Target, an NfeD-like C-terminal domain-containing protein from Actinomycetota: MTPTSPLGSQVPDDASQDLVGTIGWVTVPIVIGHPGEVVVPVRGGTEAFAAWSDEPVAKNTRVVVVECRTARSVSVSPLNLG

Starting nanobody, numbered sequentially along the chain: EVQLVESGGGLVQPGGSLRLSCAASGVTSGAIYMGWFRQAPGKGREFVATHRVEGSGYRTNYADSVKGRFTISRDNAGNSVYLQMNSLRAEDTAVYYCLFVFISPSNPDSLDGYWGQGTQVTVSS

Predicted complex (target, then binder):
Amino acid sequence: MTPTSPLGSQVPDDASQDLVGTIGWVTVPIVIGHPGEVVVPVRGGTEAFAAWSDEPVAKNTRVVVVECRTARSVSVSPLNLG
Amino acid sequence: EVQLVESGGGLVQPGGSLRLSCAASGVTSGAIYMGWFRQAPGKGREFVATHRVEGSGYRTNYADSVKGRFTISRDNAGNSVYLQMNSLRAEDTAVYYCLFVFISPSNPDSLDGYWGQGTQVTVSS
């Protein structure tokens, strides 16, 4: 529920909002050479992106967005808990 | 309340070195993910380096643009992360931000992410 803004305002940022550093989760597994899908919070809701990683990432894994590759695709780093 | 404070930024000549630090306060356990990101004027925020838990150990990753020049490290407690920046170039000029992710102390299925306020690095002759 934490917005990208530090002040706790309900007003979302505009469409140029940077997704890098946002925490999301995997909805379609990522494998080497084939993207999966992640869902991330954007503009007060959630949005799905094609997701790439240099390691396999299972469904339901939490991730950090590390790169916006295109308007609809991101690179992610997994937040493995053990 | 968790707070992250970056330090170590400044003005340096090309080819020089800087060491950035990010210290977390108000935490009860170490972070599972510590990362450095940067934002140059007029550009989006860009991944630099990560130090994260992986299995029973840790994994580091670097953006291609900084490999071989930057080294990420942490303290033993997982409350501080460092970025040693060598062979600095004009293109490394940016505000550098740290991001820490913790397992919530009240709910182990929940993650809490925190950003620092940033430290300016300027590489200029």

The site comprised target strand residues Gly21, Ile23, Arg62, Val64, Val66, Ser77 and Pro78, with loop residues Val20, Glu55, Leu79, Asn80 and Leu81. All structures and binding changes here were computed, and none was measured. Each variant was built on and compared with the template, the best design up to that point.

On this prediction, V101D would make binding much weaker. Val101 in CDR3 had rested against target Ile23, and with aspartate the complex could not be placed reliably. A carboxylate was probably costly to bury against a hydrocarbon side chain. The template kept valine.

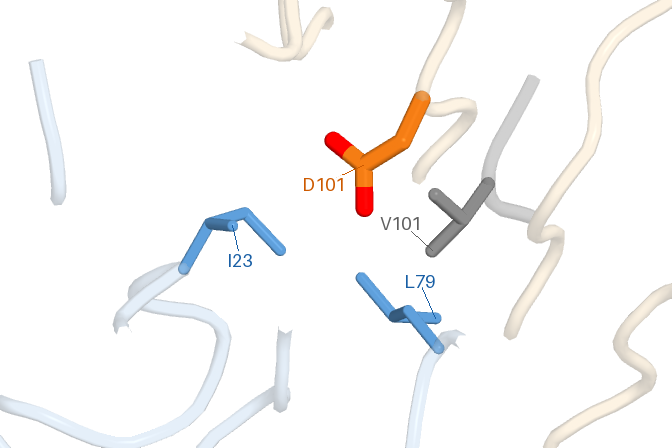
V101D near target Ile23 and Leu79, with the old side chain gray, the new one orange and target residues blue. In every panel, a dashed line is a polar contact in that particular model; the text counts only contacts that most of the models share.

The predicted effect of Y33R on binding was a large reduction. The ring of Tyr33 in CDR1 had covered target Val64 and Leu79, whereas arginine gave no dependable model of the complex. A flexible, charged chain likely suited this nonpolar surface poorly, and Tyr33 stayed.

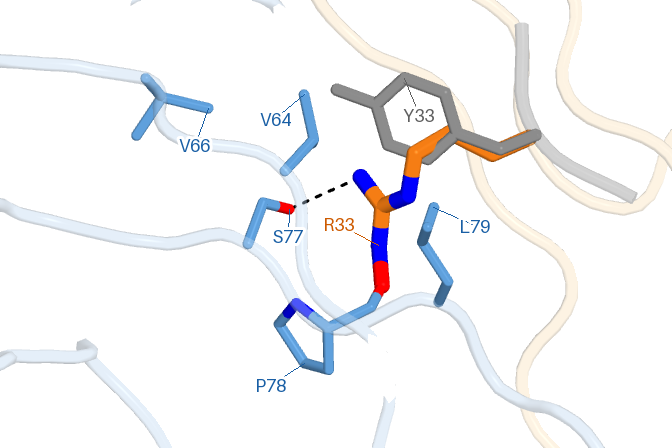
Y33R with target Val64, Val66, Ser77, Pro78 and Leu79.

With G113R, the modelled hold on the target was tighter. Gly113 in CDR3 had only grazed target Ile23, while arginine lay along Gly21, Thr22 and Ile23. Adding a side chain here apparently outweighed the loss of binder Ile103's contact with Leu81 and binder Leu111's with Leu79. This variant became the template.

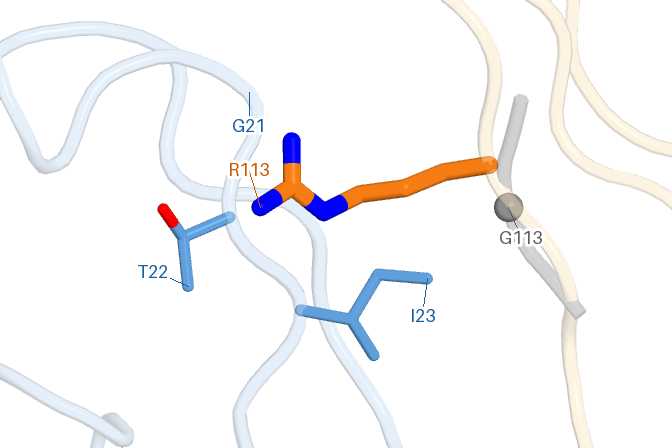
G113R beside target Gly21, Thr22 and Ile23.

In the R52E variant, predicted recognition of the target was far poorer. Arg52 in CDR2 had formed a salt bridge with target Glu55 and hydrogen bonds to Ser77 and the Pro78 backbone. Glutamate left the binding arrangement uncertain, plausibly because it turned attraction to Glu55 into repulsion. Arginine was retained.

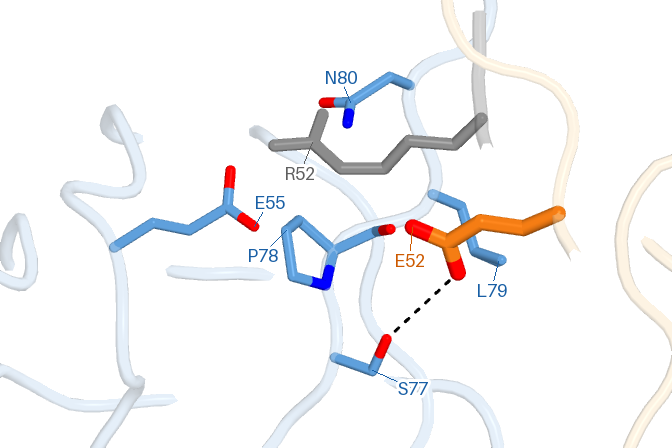
R52E with target Glu55, Ser77, Pro78, Leu79 and Asn80.

The I103V variant was expected to bind about as tightly as the template. Both side chains at this CDR3 position only brushed target Leu81, so removing a methyl group probably gave up little. The mutation was not adopted.

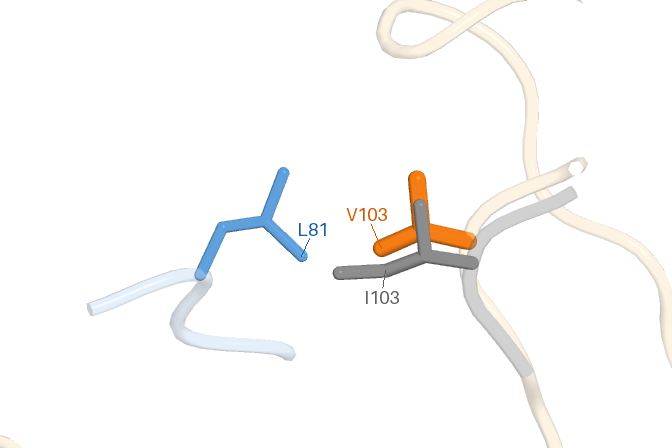
I103V next to target Leu81.

Together, I32V, Y33V and V53I were predicted to make binding much weaker. In CDR1, Ile32 had contacted target Leu79, and Tyr33 both Val64 and Leu79; Val53 in CDR2 had just reached Asn80. No reliable complex emerged. Shrinking neighboring CDR1 side chains may have uncovered the hydrophobic patch, but no single mutation could be blamed, and all were dropped.

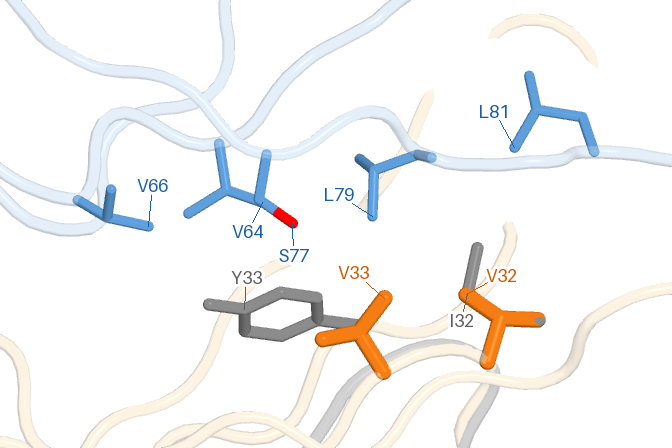
Y33V and I32V, overlaid on the template's pose, with target Val64, Val66, Ser77, Leu79 and Leu81.

The computed effect of L99Y on binding was an improvement. Leu99 in CDR3 had lain against target Gly21. Tyrosine kept that contact, extended to Val64 and hydrogen-bonded to the Gly21 backbone, while binder Tyr33 replaced Arg52 as the hydrogen-bond partner of target Ser77. A ring with a polar tip seemed to suit a spot where exposed backbone bordered nonpolar side chains. Tyr99 entered the template.

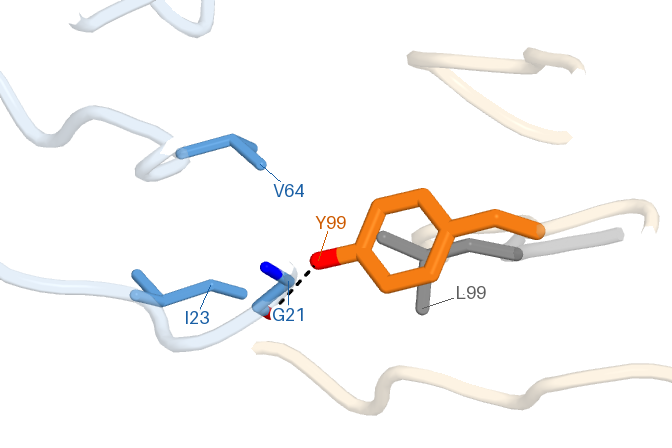
L99Y with target Gly21, Ile23 and Val64.

With E54D, L111V and R113S combined, the predicted hold on the target was tighter. Binder Asp54 in CDR2, like the glutamate before it, sat near the like charge of target Glu55. Val111 in CDR3 kept target Ile23 and traded Arg62 for Leu81. Ser113 also kept Ile23 but gave up arginine's packing and backbone hydrogen bond at Gly21. Elsewhere, binder Val101 reached Leu79 and Ile103 regained Leu81, while Tyr33 lost its hydrogen bond to Ser77. Closer nonpolar packing by CDR3 may have helped, though the mutations could not be credited separately. All were carried forward.

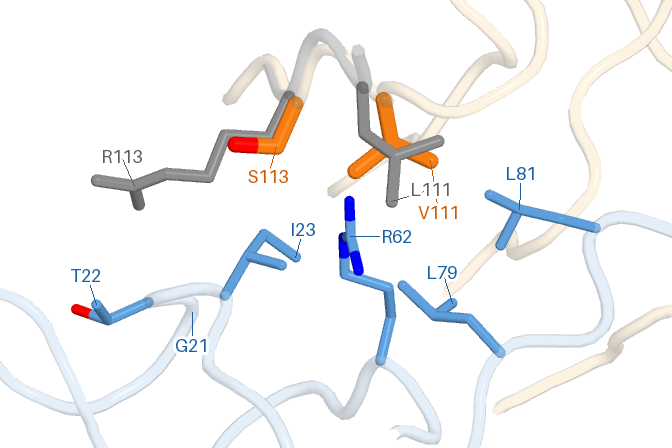
L111V and R113S with target Gly21, Thr22, Ile23, Arg62, Leu79 and Leu81.

In the I32T variant, modelled recognition was poorer. Ile32 had nestled against target Leu79 and Leu81, but threonine merely skimmed Asn80. Binder Val53 also lost Asn80, and Val111 lost Leu81. The smaller, more polar side chain presumably could not cover the leucines, so isoleucine remained.

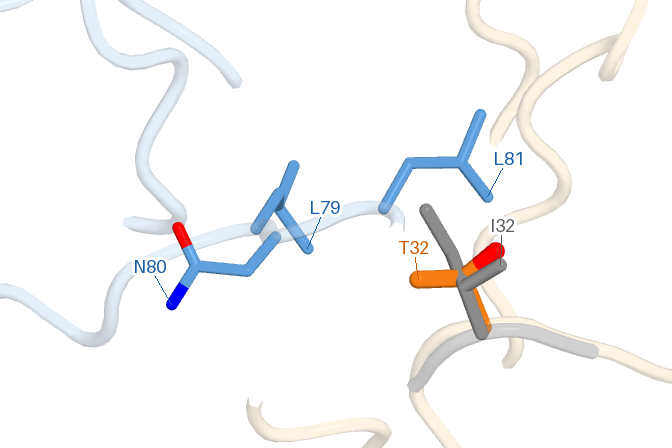
I32T beside target Leu79, Asn80 and Leu81.

On the prediction, R52K may well bind as tightly as the template. Lysine preserved arginine's salt bridge with target Glu55 and hydrogen bond to Ser77, and exchanged packing on Pro78 for a bond to its backbone. Binder Val53 and Asp54 gained hydrogen bonds to Asn80, while packing by Val53 on Asn80 and Ile103 on Leu81 disappeared. Positive charge seemed to matter more than which residue supplied it. The template was unchanged.

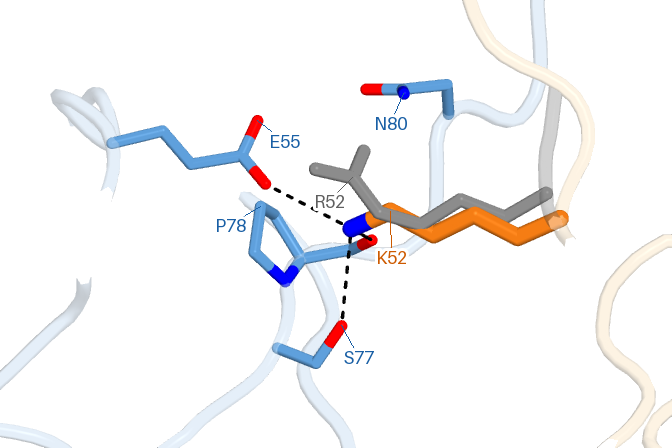
R52K with target Glu55, Ser77, Pro78 and Asn80.

Y99K was computed to make binding much weaker. Lysine still hydrogen-bonded to the target's Gly21 backbone, but leaned on Ile23 instead of Val64. The nanobody shifted, separating its Ile32 from Leu79, Tyr33 from Ser77 and framework Phe37 from Val66. The hydrogen bond alone was evidently insufficient, and a charge probably fitted these nonpolar surroundings badly. Tyr99 was kept.

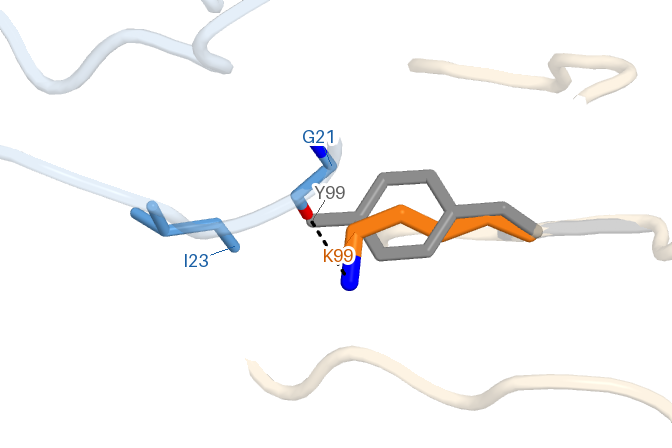
Y99K near target Gly21 and Ile23, with the template overlaid on the variant's pose.

The predicted joint effect of Y33F, R52W and D54Q was a large reduction in binding. The nanobody settled differently, with Phe33 on target Gly21 and Val64, away from Ser77 and Leu79. Trp52 met Val66 and Ser77 but lacked the Glu55 salt bridge, and binder Gln54 hydrogen-bonded to Ser77. Framework Phe37 and Phe47 left Val66, and new contacts, including a salt bridge from binder Arg59 to target Asp54, did not compensate. Losing the charge at 52 was a plausible but unisolated cause. None was retained.

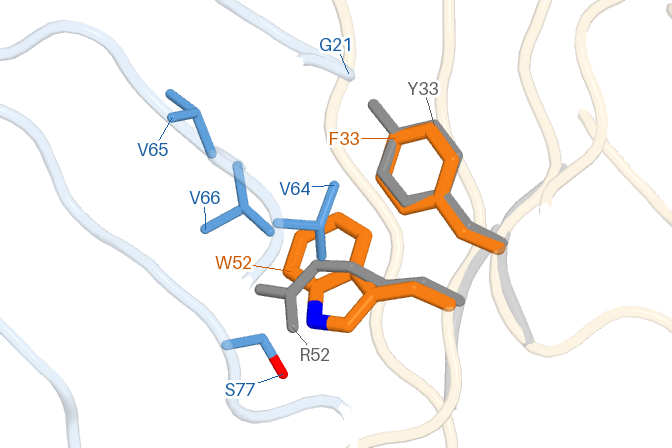
Y33F and R52W with target Gly21, Val64, Val65, Val66 and Ser77, the template overlaid on the variant's pose.

With D109S, the computed hold was neither tighter nor looser. Asp109 in CDR3 had made a backbone hydrogen bond to target Arg62, whereas serine only skirted Arg62 and Leu81. That bond apparently contributed little. The template kept aspartate.

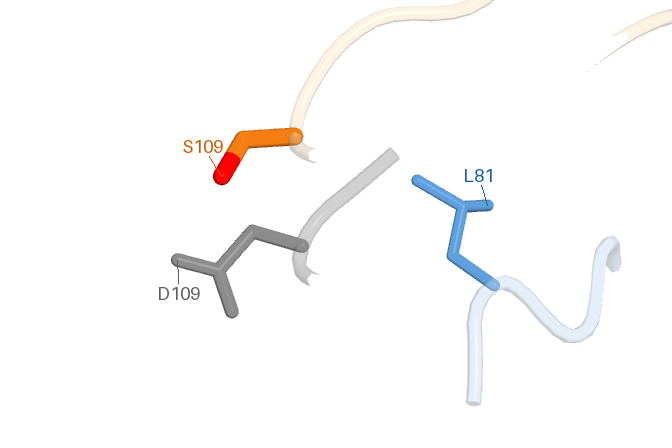
D109S near target Leu81.

In the variant carrying only Y33F, predicted recognition was intact. Phenylalanine covered target Val64, Ser77 and Leu79 just as tyrosine had, suggesting that the ring mattered and the hydroxyl was dispensable. This mutation alone therefore did not explain the drop seen alongside R52W and D54Q. Tyr33 stayed in place.

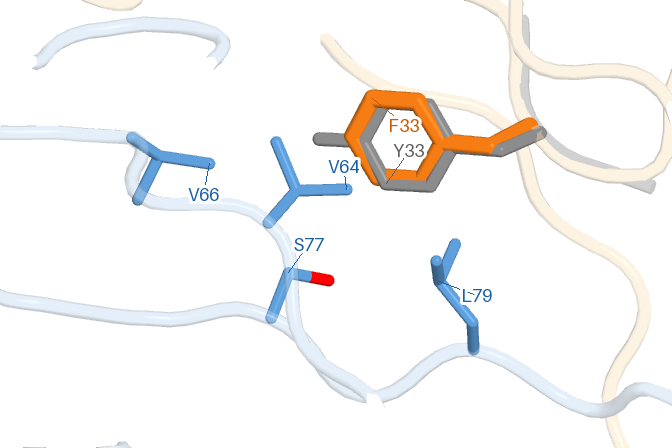
Y33F with target Val64, Val66, Ser77 and Leu79.

The variant combining I32V, V101M and V111F was expected to bind far less tightly than the template. Binder Ile32, Val101 and Val111 had shared the target surface formed by Ile23, Leu79 and Leu81, and their replacements yielded no trustworthy complex. All remained hydrophobic, so shape or crowding was the likelier problem, though the responsible mutation was unknown. The set was discarded.

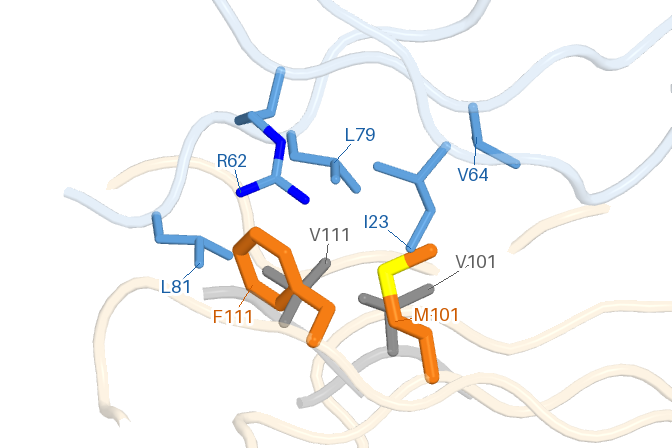
V111F and V101M with target Ile23, Arg62, Val64, Leu79 and Leu81.

On this prediction, V111L would leave binding about the same. Leucine kept target Ile23 and returned from Leu81 to Arg62. Binder Tyr33, Arg52 and Asp54 gained hydrogen bonds, while Ile32 and Val101 lost Leu79 and Val53 lost Asn80. This reversal suggested that the earlier combined gain owed more to E54D, R113S or both than to L111V. Valine was retained.

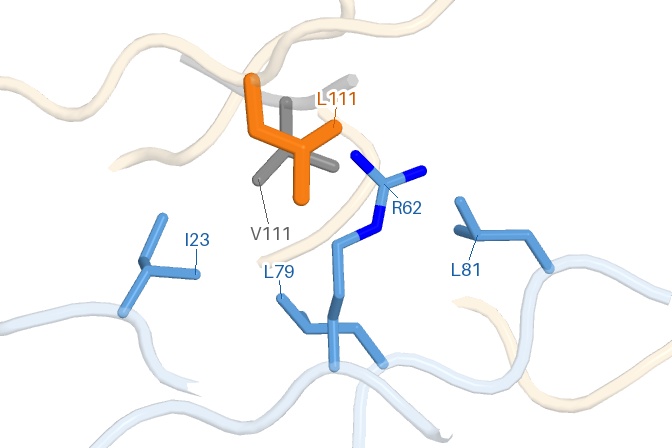
V111L with target Ile23, Arg62, Leu79 and Leu81.

The best design carried E54D, L99Y, L111V and G113S relative to the start. It was predicted to bind far better than the starting nanobody, with a confidently modelled interface.

Final sequence: EVQLVESGGGLVQPGGSLRLSCAASGVTSGAIYMGWFRQAPGKGREFVATHRVDGSGYRTNYADSVKGRFTISRDNAGNSVYLQMNSLRAEDTAVYYCYFVFISPSNPDSVDSYWGQGTQVTVSS

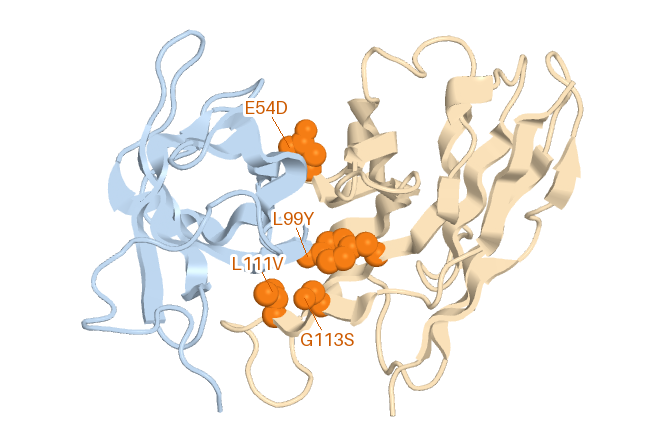
The final complex, with the target pale blue, the binder pale orange and side chains that differ from the start as orange spheres.

Overall, the predictions favored nonpolar cover for the target's hydrophobic face: isoleucine at binder position 32 against Leu79 and Leu81, tyrosine or phenylalanine at 33 over Val64 and Leu79, and valine at 101 with valine or leucine at 111 against Ile23. Tyrosine at 99 combined packing with a hydrogen bond to the Gly21 backbone, and a side chain at 113, arginine or later serine, added contact with Ile23. Framework Phe37, Phe47 and Trp115 covered Val20, Gly21 and Val66 but were never varied. At the polar edge, the predictions favored arginine or lysine at 52, facing Glu55 and Ser77, while 103 and 109 tolerated the smaller residues tried. They disfavored charge at 33, 99 or 101, an acid at 52, threonine at 32, and the combinations that resized several hydrophobic side chains at once.